The target was inorganic pyrophosphatase, the enzyme that hydrolyses pyrophosphate to phosphate. Its site combined strands bearing charged and hydrophobic side chains, flanking helices and acidic loops.

Target sequence: MPNYLELPVGAKSPEVVNAVIEIPYQGRMKFEYDKQLEVFKLDRNLYSPVHYPGDYGFLPSTLGDDGDPLDVLVLVDEPSFPGCLQEVRPIGLMEMIDGGEGDEKILAVGCANPRFFDITDYKQIHPHKLKEIVHFFSTYKDLEGKTVEIRGWRDVDYAHEVIQKSIAAYKAKKAK

The starting antibody Fv was: VH: QITLKESGPTLVKPTQTLTLTCTFSGFKGSFKYIHASWIRQPPGKALEWLASISRYDLKHYNPSLKSRLTVTKDTSKNQVVLTMTNMDPVDTATYYCARDMSNHFDYWGQGTLVTVSS VL: DIQMTQSPSSLSTSVGDRVTITCRASQDIKDWLAWYQQKPGKAPKLLIYDADDLASGVASRFSGSGSGTDFTFTISSLQPEDVATYFCQQAYNDPLTFGQGTKLEIK

Computed backbone of the complex, before any changes:
């Protein structure tokens, strides 16, 4: 069994990266990769009657400020499955604050999805879809008694910078 | 609540360099997550966006002024600094800093009028 | 650069009237448009972002609509404190650009 956290980020990063999906589009079951057990494990069901607005997971071989890999939401028409590896193009980033720390979500599209061939930046996504994503992440923990703050969207150049910094942080940690 | 305040000279001679400082206070969380922009308004005229700076020091400049502008961010002082070289009388304006939220500006400083004359 | 054209340039009307201001972009900016209120000697105040989203703490008599290139700002019932200059701003592409403003006065 491969360690999903150590899969390559992709040779064409940050423009094209690998995403490991944890939670399928429309899912309410919060799956997470457990690095000690090396399996995808149910963390919890969402309390709220809301569904993930895309395939949700992480970029392998990345390290954020919180010690976890960068999160990614992939816009898809059909749900995938936990452990699905997708080659994606980042198109932006949703900035949010959770527990006083930054919690950045990369927004991406599949490299092989013809619907998105012309999409290079989040500003080209239908505005209502972006509002649905913001609404989901701003409310999905409400019934758990938790709140998050959405700080808005950032463009693809910013997303690329975040990805590059996270790859460098991962490499630095692996070196010592 | 978040408060922004511009500081710097109010009178500058032609060809001199203008340096303006925007100091943030009253925000929640770390200043490193704040994105900021500088906007100016010549008397009686429209607002003109000058520059923006992000968390990772990613900078955007108005192309018409790019060669004259530098924006920096000092997280230890909660400050964003604008430098504009080779000032000219047409640069007379009120200069504002603002918090940048997806390219719109939800909190503004009070502004500082900068007059460029001999 | 994306040019933002406001109309009218000035408007004089009565308390309680419905006020409509338009903004036209020189190219498609989707819904990435903001509206600001600026009173004399003061900084702009954000009223509307993303074409139709009301900023926090802004009165419900203010609203926005439109997409693409044509946008509308509305005050449903004008109040005396609404005397100001109103600006639109496109948030789609650099350089970010503003309309030249609409000065609103009470008769």
């Amino acid at each position: 069994m491969p360690n999903y956290l150590e899969l390559p980020v992709g040779a064409k990063s940050p423009e094209v990266v690998n995403a490991v999906i944890e939670i399928p589009y429309q899912g309410r079951m919060k799956f997470e990769y457990d690095k000690q057990l090396e399996v995808f494990k149910l963390d919890r069901n969402l309390y709220s009657p809301v569904h993930y607005p895309g395939d949700y997971g992480f970029l392998p071989s990345t390290l954020g400020d919180d010690g976890d890999p960068l999160d990614v939401l992939v816009l898809v028409d059909e749900p995938s499955f936990p452990g699905c590896l997708q080659e994606v193009r980042p198109i932006g980033l949703m900035e949010m604050i959770d527990g006083g720390e930054g919690d950045e979500k990369i927004l991406a599209v599949g490299c092989a999805n013809p619907r998105f061939f012309d999409i290079t930046d989040y500003k080209q996504i239908h505005p209502h879809k972006l509002k649905e994503i913001v609404h989901f992440f701003s409310t999905y923990k409400d019934l758990e008694g938790k709140t998050v703050e959405i700080r808005g969207w950032r463009d693809v150049d910013y997303a690329h910078e975040v990805i590059q910094k996270s790859i460098a942080a991962y490499k630095a940690k692996k070196a010592k | 609540q978040i408060t922004l305040k511009e500081s710097g000279p109010t009178l500058v001679k032609p060809t001199q360099t203008l340096t303006l400082t925007c100091t943030f206070s009253g925000f929640k969380g770390s200043f490193k997550y704040i994105h900021a922009s500088w906007i100016r308004q010549p008397p009686g005229k429209a607002l003109e966006w000058l520059a923006s700076i992000s968390r990772y020091d990613l900078k955007h400049y108005n192309p018409s002024l790019k060669s004259r502008l530098t924006v920096t961010k000092d997280t230890s002082k909660n400050q964003v600094v604008l430098t504009m070289t080779n000032m000219d009388p047409v640069d007379t304006a009120t200069y504002y800093c603002a918090r940048d939220m997806s390219n719109h500006f939800d909190y503004w400083g009070q502004g500082t009028l900068v007059t460029v004359s001999s | 650069d994306i040019q933002m054209t406001q109309s009218p340039s000035s408007l004089s009307t009565s308390v309680g009237d419905r006020v409509t201001i338009t903004c036209r972009a020189s190219q498609d900016i989707k819904d990435w448009l903001a509206w600001y209120q600026q009173k004399p000697g003061k900084a702009p105040k954000l009223l509307i972002y993303d074409a139709d989203d009301l900023a926090s703490g802004v009165a419900s008599r203010f609203s926005g609509s439109g997409s693409g290139t044509d946008f509308t700002f509305t005050i449903s019932s004008l109040q005396p404190e609404d005397v100001a200059t109103y600006f639109c701003q496109q948030a789609y592409n650099d350089p970010l650009t503003f309309g030249q403003g609409t000065k609103l006065e009470i008769k």

All structures and outcomes described here were predicted by a model, not measured, and may not reflect real binding. Residues were numbered sequentially along each chain, without an antibody scheme. Binder residues carry the prefix VH or VL, and unprefixed residues belong to the target.

In the starting model, VH covered the strands around Glu95 and Arg154 and the helix bearing Tyr158, while VL met the stretch from Tyr122 to Lys131. Each candidate was built on the best design so far, the incumbent, and its mutations were kept only if it displaced that design.

The first candidate had alanine in place of VH Tyr56, which lay against Tyr158, Val162 and Lys165, and glutamate in place of VL Trp32, which contacted Tyr122, Lys123 and Leu130. In summary, the prediction was a large setback. The model could not place this binder reliably, probably because both chains had lost an aromatic contact at once.

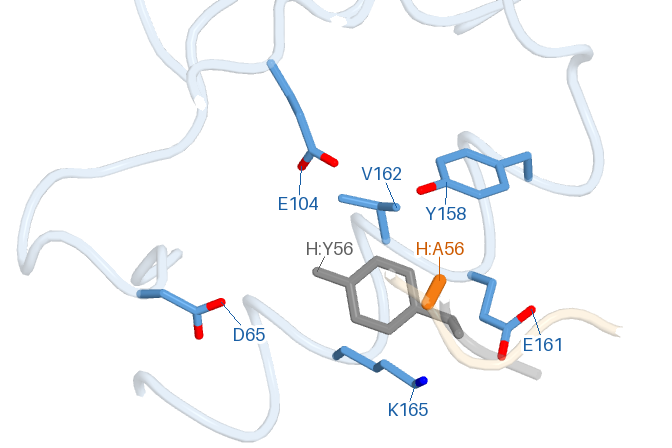
Alanine in place of VH Tyr56 near Tyr158, Val162 and Lys165, with the old side chain gray, the new one orange and target residues blue. The close-ups each come from a single predicted structure, whose polar contacts are dashed; the description keeps to bonds found in a majority of the models.

The second candidate carried valine in place of VL Lys30, which grazed Lys123, and asparagine in place of VL Tyr92, which rested on Lys123 and hydrogen-bonded to it through its own backbone. According to the prediction, it bound about as well as the incumbent. The valine reached Pro127, the asparagine kept only the backbone bond, and VH His35 lost a hydrogen bond to Arg154. Gains and losses may have cancelled.

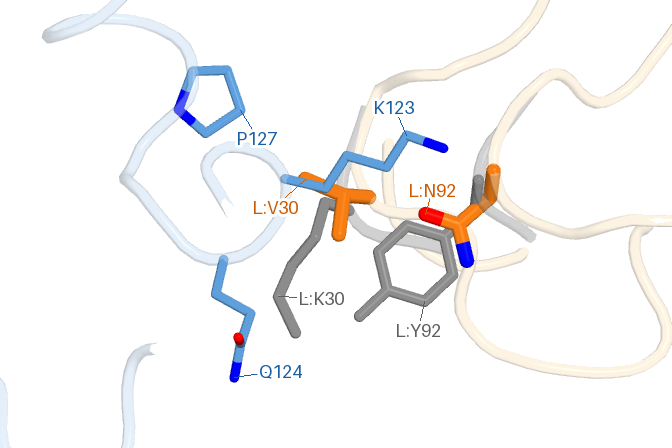
Asparagine in place of VL Tyr92 and valine in place of VL Lys30, with Lys123, Gln124 and Pro127.

Next came phenylalanine in place of both VH Leu58, which touched Asp157 and Tyr158, and VL Trp32, which lay against Tyr122, Lys123 and Leu130. The pair was expected to improve binding greatly, and this candidate became the incumbent. VH Phe58 spread over Tyr158, Glu161 and Val162, suggesting that a ring covered this helix face better than leucine did. VL Phe32 stayed on Tyr122 and Lys123, giving up Leu130 and the tryptophan's hydrogen bond to the Lys123 backbone. Elsewhere, VL Asn93 gained a hydrogen bond to Lys123 and VH Lys32 lost its salt bridge to Asp65. Neither mutation could be credited alone.

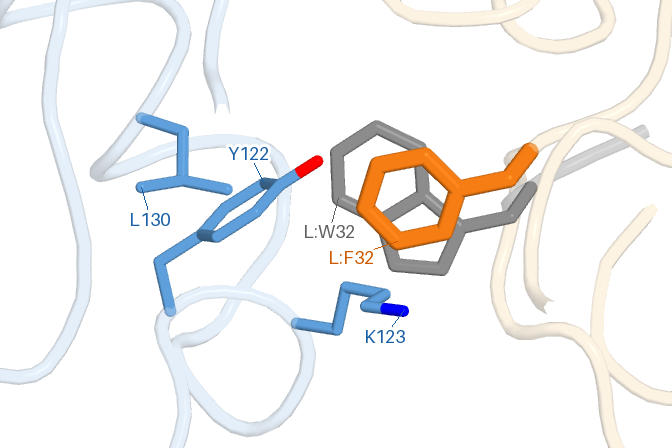
Phenylalanine in place of VL Trp32, with Tyr122, Lys123 and Leu130.

The fourth candidate had tyrosine in place of VH Met101, which leaned on Arg151, and glutamate in place of VH Ser102, which touched Gly152 and hydrogen-bonded to the Trp153 backbone. Against the incumbent, the computed outcome was negative for binding. The tyrosine added a bond to the Ile150 backbone and the glutamate kept the Trp153 bond, but VH Tyr56 left Tyr158. Larger side chains against this strand may have shifted the fit elsewhere.

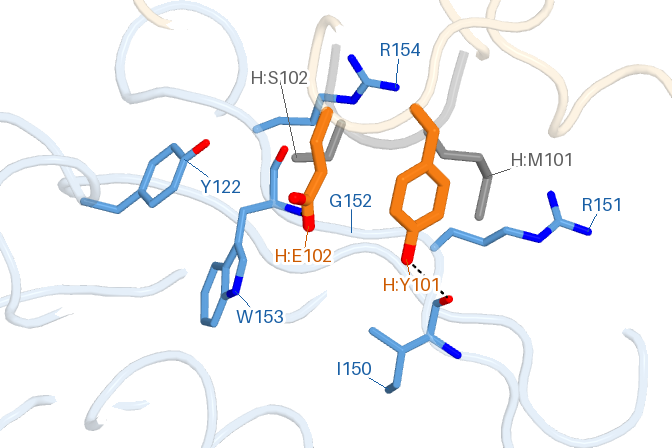
Glutamate in place of VH Ser102 and tyrosine in place of VH Met101, with Ile150 through Arg154.

Threonine in place of the same VH Ser102 was then paired with glutamine in place of VL Asn93, a hydrogen-bond partner of Lys123. Relative to the incumbent, these mutations made the predicted interaction weaker. The threonine lay along Gly152, Trp153 and Arg154 without the backbone bond, and the glutamine scarcely reached Lys123. Both changes were conservative, yet each removed a hydrogen bond, which plausibly explained the decline.

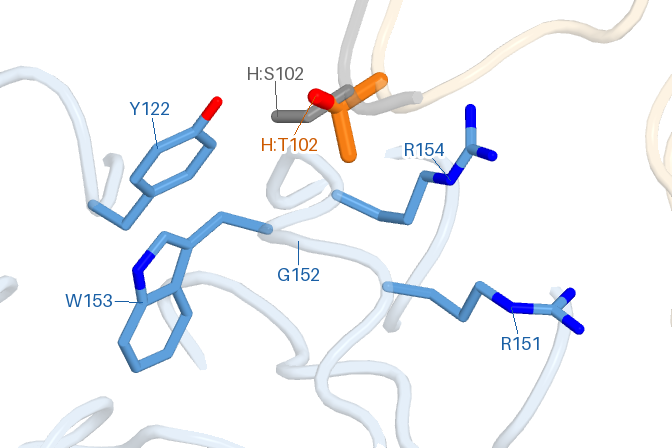
Threonine in place of VH Ser102, with Gly152, Trp153 and Arg154.

The sixth candidate placed threonine at VH Ser54, which sat against Tyr158, and isoleucine in place of VH Asp100, which held Arg154 by a salt bridge and a backbone hydrogen bond. This weakened the modelled association relative to the incumbent. The Tyr158 contact and backbone bond survived, but the salt bridge did not. Its loss, or the fit of two β-branched side chains, may have been responsible.

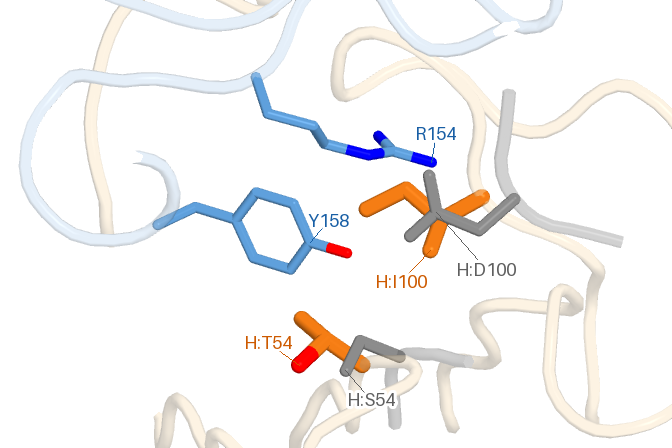
Isoleucine in place of VH Asp100 and threonine in place of VH Ser54, with Arg154 and Tyr158.

The seventh had phenylalanine in place of VH Tyr33, which touched Ile97 and hydrogen-bonded to Glu101, Gly102 and Arg151, and arginine in place of VH His35, which bonded to Glu95 and Arg154 beside Tyr158. The prediction amounted to a neutral change. The phenylalanine retained only contact with Gly102. The arginine formed a salt bridge with Glu95 and a bond to the Trp153 backbone, gains perhaps offset by the missing tyrosine bonds and by repulsion from nearby Arg154.

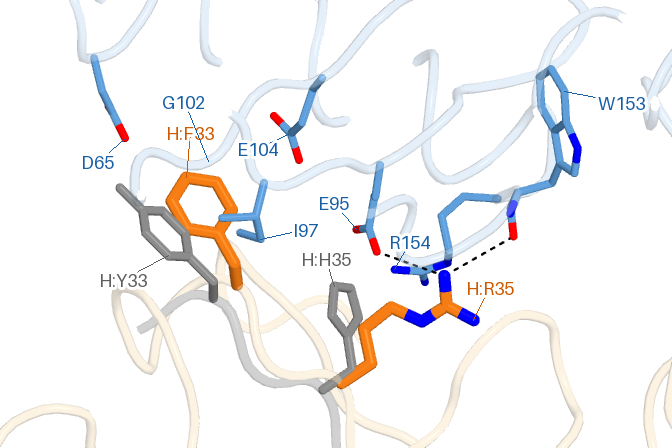
Phenylalanine in place of VH Tyr33 and arginine in place of VH His35, with Glu95, Gly102, Trp153 and Arg154.

The eighth candidate combined tryptophan in place of VH Arg55, which formed salt bridges with Asp65 and Glu104, with tyrosine in place of VL Phe32, which rested on Tyr122 and Lys123. It was predicted to bind much as the incumbent did and was not kept. The tryptophan covered Glu95, Ile97 and Gly102, and the tyrosine kept its predecessor's partners, while VL Asn93 lost its bond to Lys123. New packing apparently made up for the lost polar contacts.

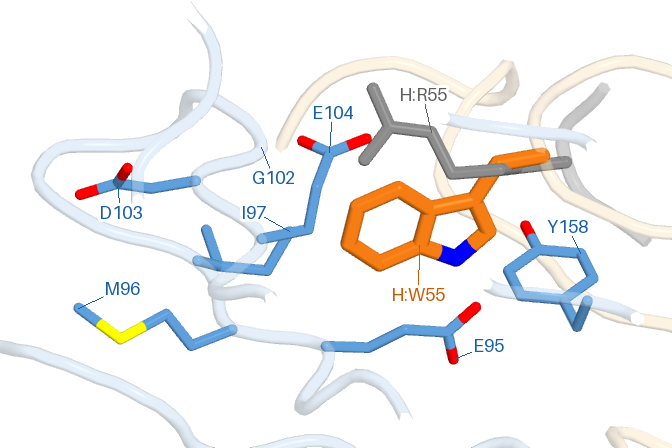
Tryptophan in place of VH Arg55, with Glu95, Ile97, Gly102 and Glu104.

Tryptophan in place of the salt-bridging VH Arg55 recurred, now with histidine in place of VH Gly29, which had no lasting target contact. In the model this improved binding, and both mutations were carried forward. VH His29 lay against Ile97 and hydrogen-bonded to Glu149, while VH Trp55 contacted Glu95, Gly102, Glu104 and Arg151. As in the preceding candidate, VH Lys32 regained Asp65. The histidine's added contacts were a plausible source of the gain, although the two candidates also differed at VL position 32.

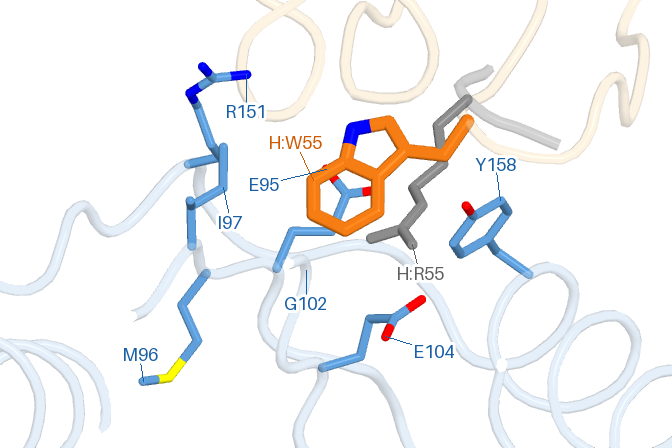
Tryptophan in place of VH Arg55, with Glu95, Gly102, Glu104 and Arg151.

The tenth candidate had asparagine in place of VL Lys30, which only brushed Lys123, and tyrosine in place of VL Phe32, the ring on Tyr122 and Lys123. The computed outcome against the incumbent was flat for binding. The asparagine bonded to the Lys123 backbone and the tyrosine packed as phenylalanine had, so neither the extra bond nor the hydroxyl seemed to add much.

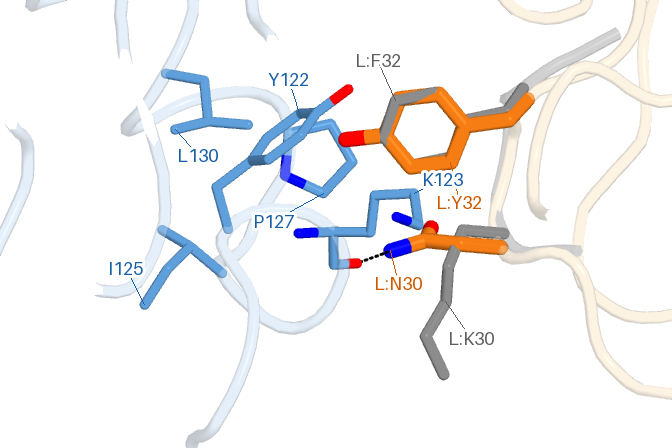
Tyrosine in place of VL Phe32 and asparagine in place of VL Lys30, with Tyr122, Lys123 and Pro127.

The eleventh carried tyrosine in place of VH Asp100, the salt-bridge partner of Arg154, and valine in place of VL Asp31, which touched Pro127. The predicted interaction was neither stronger nor weaker than the incumbent's. The valine stayed on Pro127, but the tyrosine hardly met Arg154. New hydrogen bonds from the VH Met101 backbone to Arg154 and from VH His60 to Glu161 may have compensated, so the salt bridge did not appear indispensable.

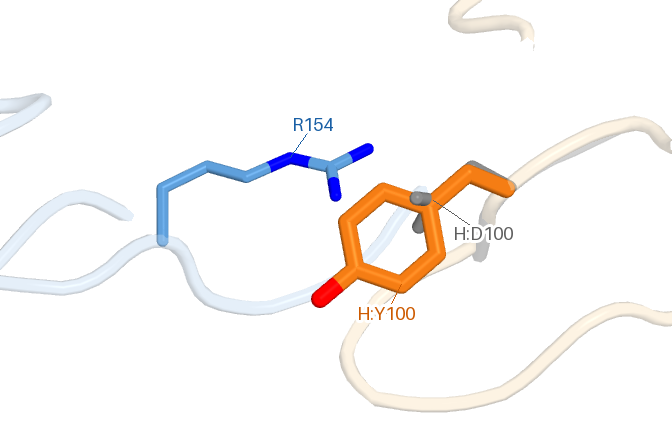
Tyrosine in place of VH Asp100, with Arg154.

The twelfth had tryptophan in place of VH His29, which engaged Ile97 and Glu149, and tyrosine in place of VH Trp55, which covered Glu95, Gly102, Glu104 and Arg151. Relative to the incumbent, the pair weakened the modelled association. VH Trp29 kept both partners and added Gly100, whereas VH Tyr55 made only glancing contacts and VH Tyr33 lost its bonds to Glu101 and Arg151. The smaller ring at VH position 55 probably filled its space less well.

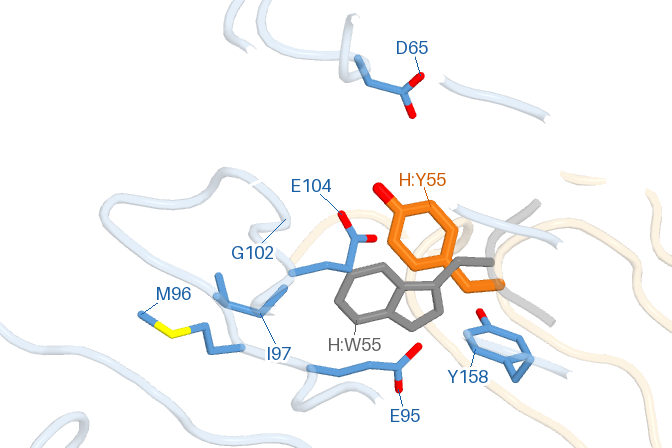
Tyrosine in place of VH Trp55, with Asp65, Glu95, Gly102 and Glu104.

Glutamate in place of VH His35, which hydrogen-bonded to Glu95 and Arg154, then accompanied tyrosine in place of VH Phe58, which by now spanned Tyr158, Glu161, Val162 and Lys165. The predicted result was a setback. The glutamate formed a salt bridge with Arg154 but sat close to the like charge of Glu95, and the tyrosine retained only Glu161. Repulsion, a poorly accommodated hydroxyl or both could have contributed.

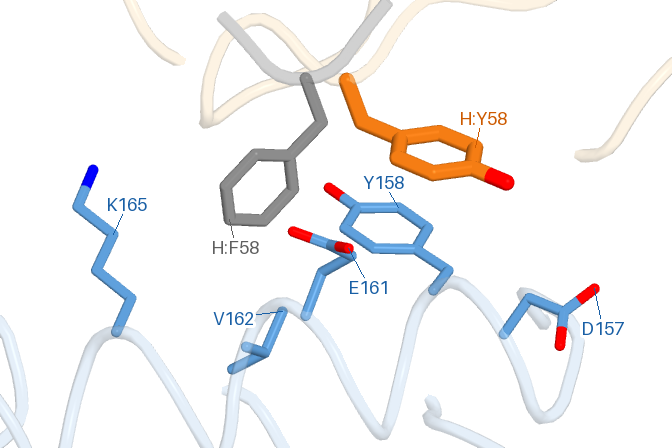
Tyrosine in place of VH Phe58, with Tyr158, Glu161, Val162 and Lys165.

The fourteenth candidate had tyrosine in place of VH Trp55, the ring over Glu95, Gly102, Glu104 and Arg151, and serine in place of VH Asp100, which paired with Arg154. According to the prediction, it bound far worse than the incumbent. The tyrosine exchanged that packing for a hydrogen bond to Asp65, and the serine only skimmed Arg154. Loosening both patches together may have accounted for the size of the drop.

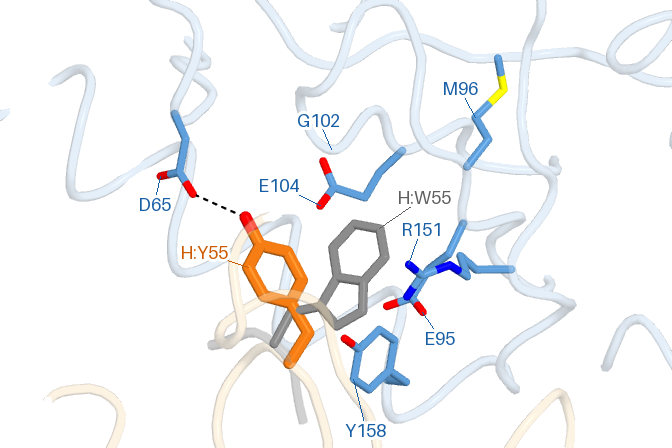
Tyrosine in place of VH Trp55, with Asp65, Glu95, Glu104 and Arg151.

The fifteenth had phenylalanine in place of VH His35, which bonded to Glu95 and Arg154 and touched Tyr158, and asparagine in place of VL Asp94, which had no persistent target contact. These mutations were expected to improve binding, and the candidate became the incumbent. VH Phe35 lay against Arg154 and Tyr158 without the hydrogen bonds, and VH His60 gained a bond to Glu161. A nonpolar ring may have suited the flat faces of arginine and tyrosine better. VL Asn94 remained off the interface, though an indirect contribution could not be excluded.

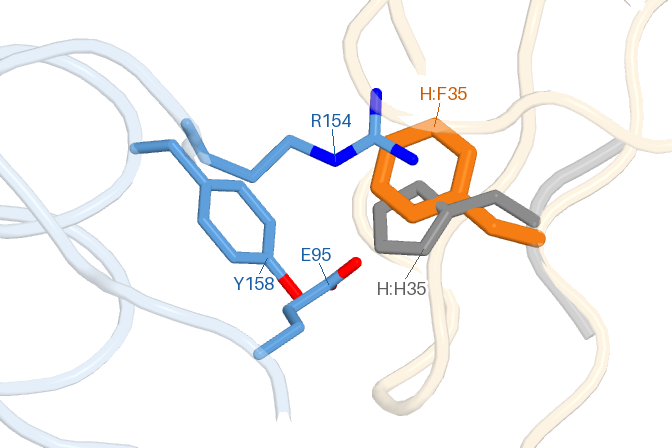
Phenylalanine in place of VH His35, with Glu95, Arg154 and Tyr158.

The sixteenth carried lysine in place of VH Phe58, which covered the helix from Tyr158 to Lys165, and leucine in place of VH Ser102, which bonded to the Trp153 backbone. Against the incumbent, the computed outcome was strongly negative for binding. No dependable arrangement of the complex emerged, so contacts could not explain it. On chemical grounds, the lysine would have brought a positive charge near Lys165, and the leucine offered bulk without a hydroxyl.

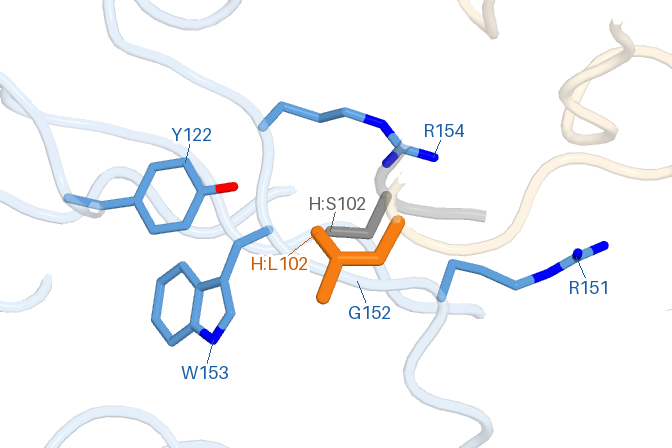
Leucine in place of VH Ser102, with Gly152, Trp153 and Arg154.

The seventeenth had tyrosine in place of VH His29, which touched Ile97 and Gly100 and bonded to Glu149, and histidine back in place of VH Phe35, which rested on Arg154 and Tyr158. These made the predicted interaction weaker than the incumbent's. The tyrosine kept the packing but lost Glu149. The histidine recovered its bonds to Glu95 and Arg154, while VH His60 lost Glu161. This was consistent with a preference for phenylalanine at VH position 35, though the tyrosine might also have been responsible.

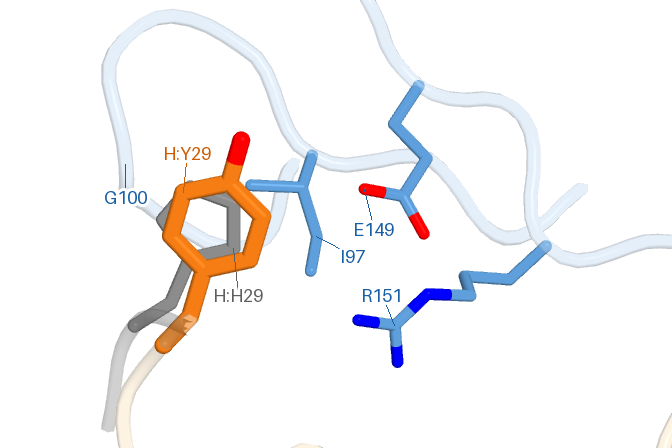
Tyrosine in place of VH His29, with Ile97, Gly100, Glu149 and Arg151.

The best design overall was the fifteenth candidate, which had a confidently modelled interface and was predicted to bind far better than the starting Fv. It carried the mutations to VH His29, VH Phe35, VH Trp55, VH Phe58, VL Phe32 and VL Asn94.

Its sequence was: VH: QITLKESGPTLVKPTQTLTLTCTFSGFKHSFKYIFASWIRQPPGKALEWLASISWYDFKHYNPSLKSRLTVTKDTSKNQVVLTMTNMDPVDTATYYCARDMSNHFDYWGQGTLVTVSS VL: DIQMTQSPSSLSTSVGDRVTITCRASQDIKDFLAWYQQKPGKAPKLLIYDADDLASGVASRFSGSGSGTDFTFTISSLQPEDVATYFCQQAYNNPLTFGQGTKLEIK

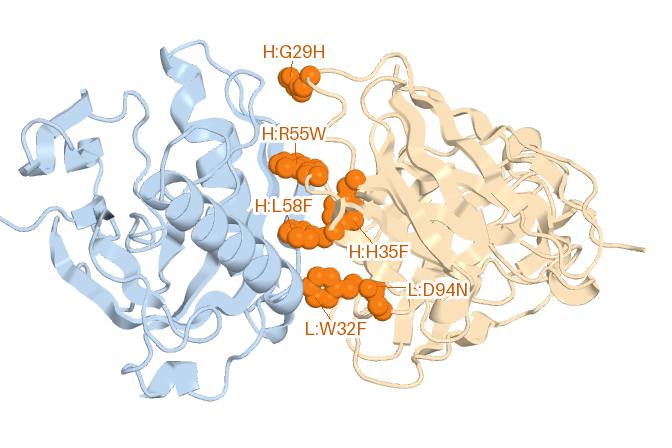
The whole final complex, with the target pale blue, the binder pale orange and side chains that differ from the start as orange spheres.

Because mutations came in pairs, preferences at single positions remained inferences. The predictions favored aromatic packing across this charged site: phenylalanine at VH 58 and tyrosine at VH 56 along the helix from Tyr158 to Lys165, phenylalanine at VH 35 against Arg154 and Tyr158, tryptophan at VH 55 over Glu95 and Arg151, and phenylalanine or tyrosine at VL 32 on Tyr122 and Lys123. Around these rings they favored well-placed polar groups, namely histidine at VH 29 for Glu149, serine at VH 102 for the Trp153 backbone and asparagine at VL 93 for Lys123. Aspartate at VH 100 suited Arg154, although tyrosine was tolerated, as were the changes at VL 30 and VL 31.

Predicted binding fell in candidates with larger residues at VH 102, tyrosine at VH 55, tyrosine or lysine at VH 58, larger rings at VH 29, isoleucine or serine at VH 100, or glutamate at VH 35 beside Glu95. The predictions argued most clearly against exchanging the rings on the target's helices for small or charged side chains.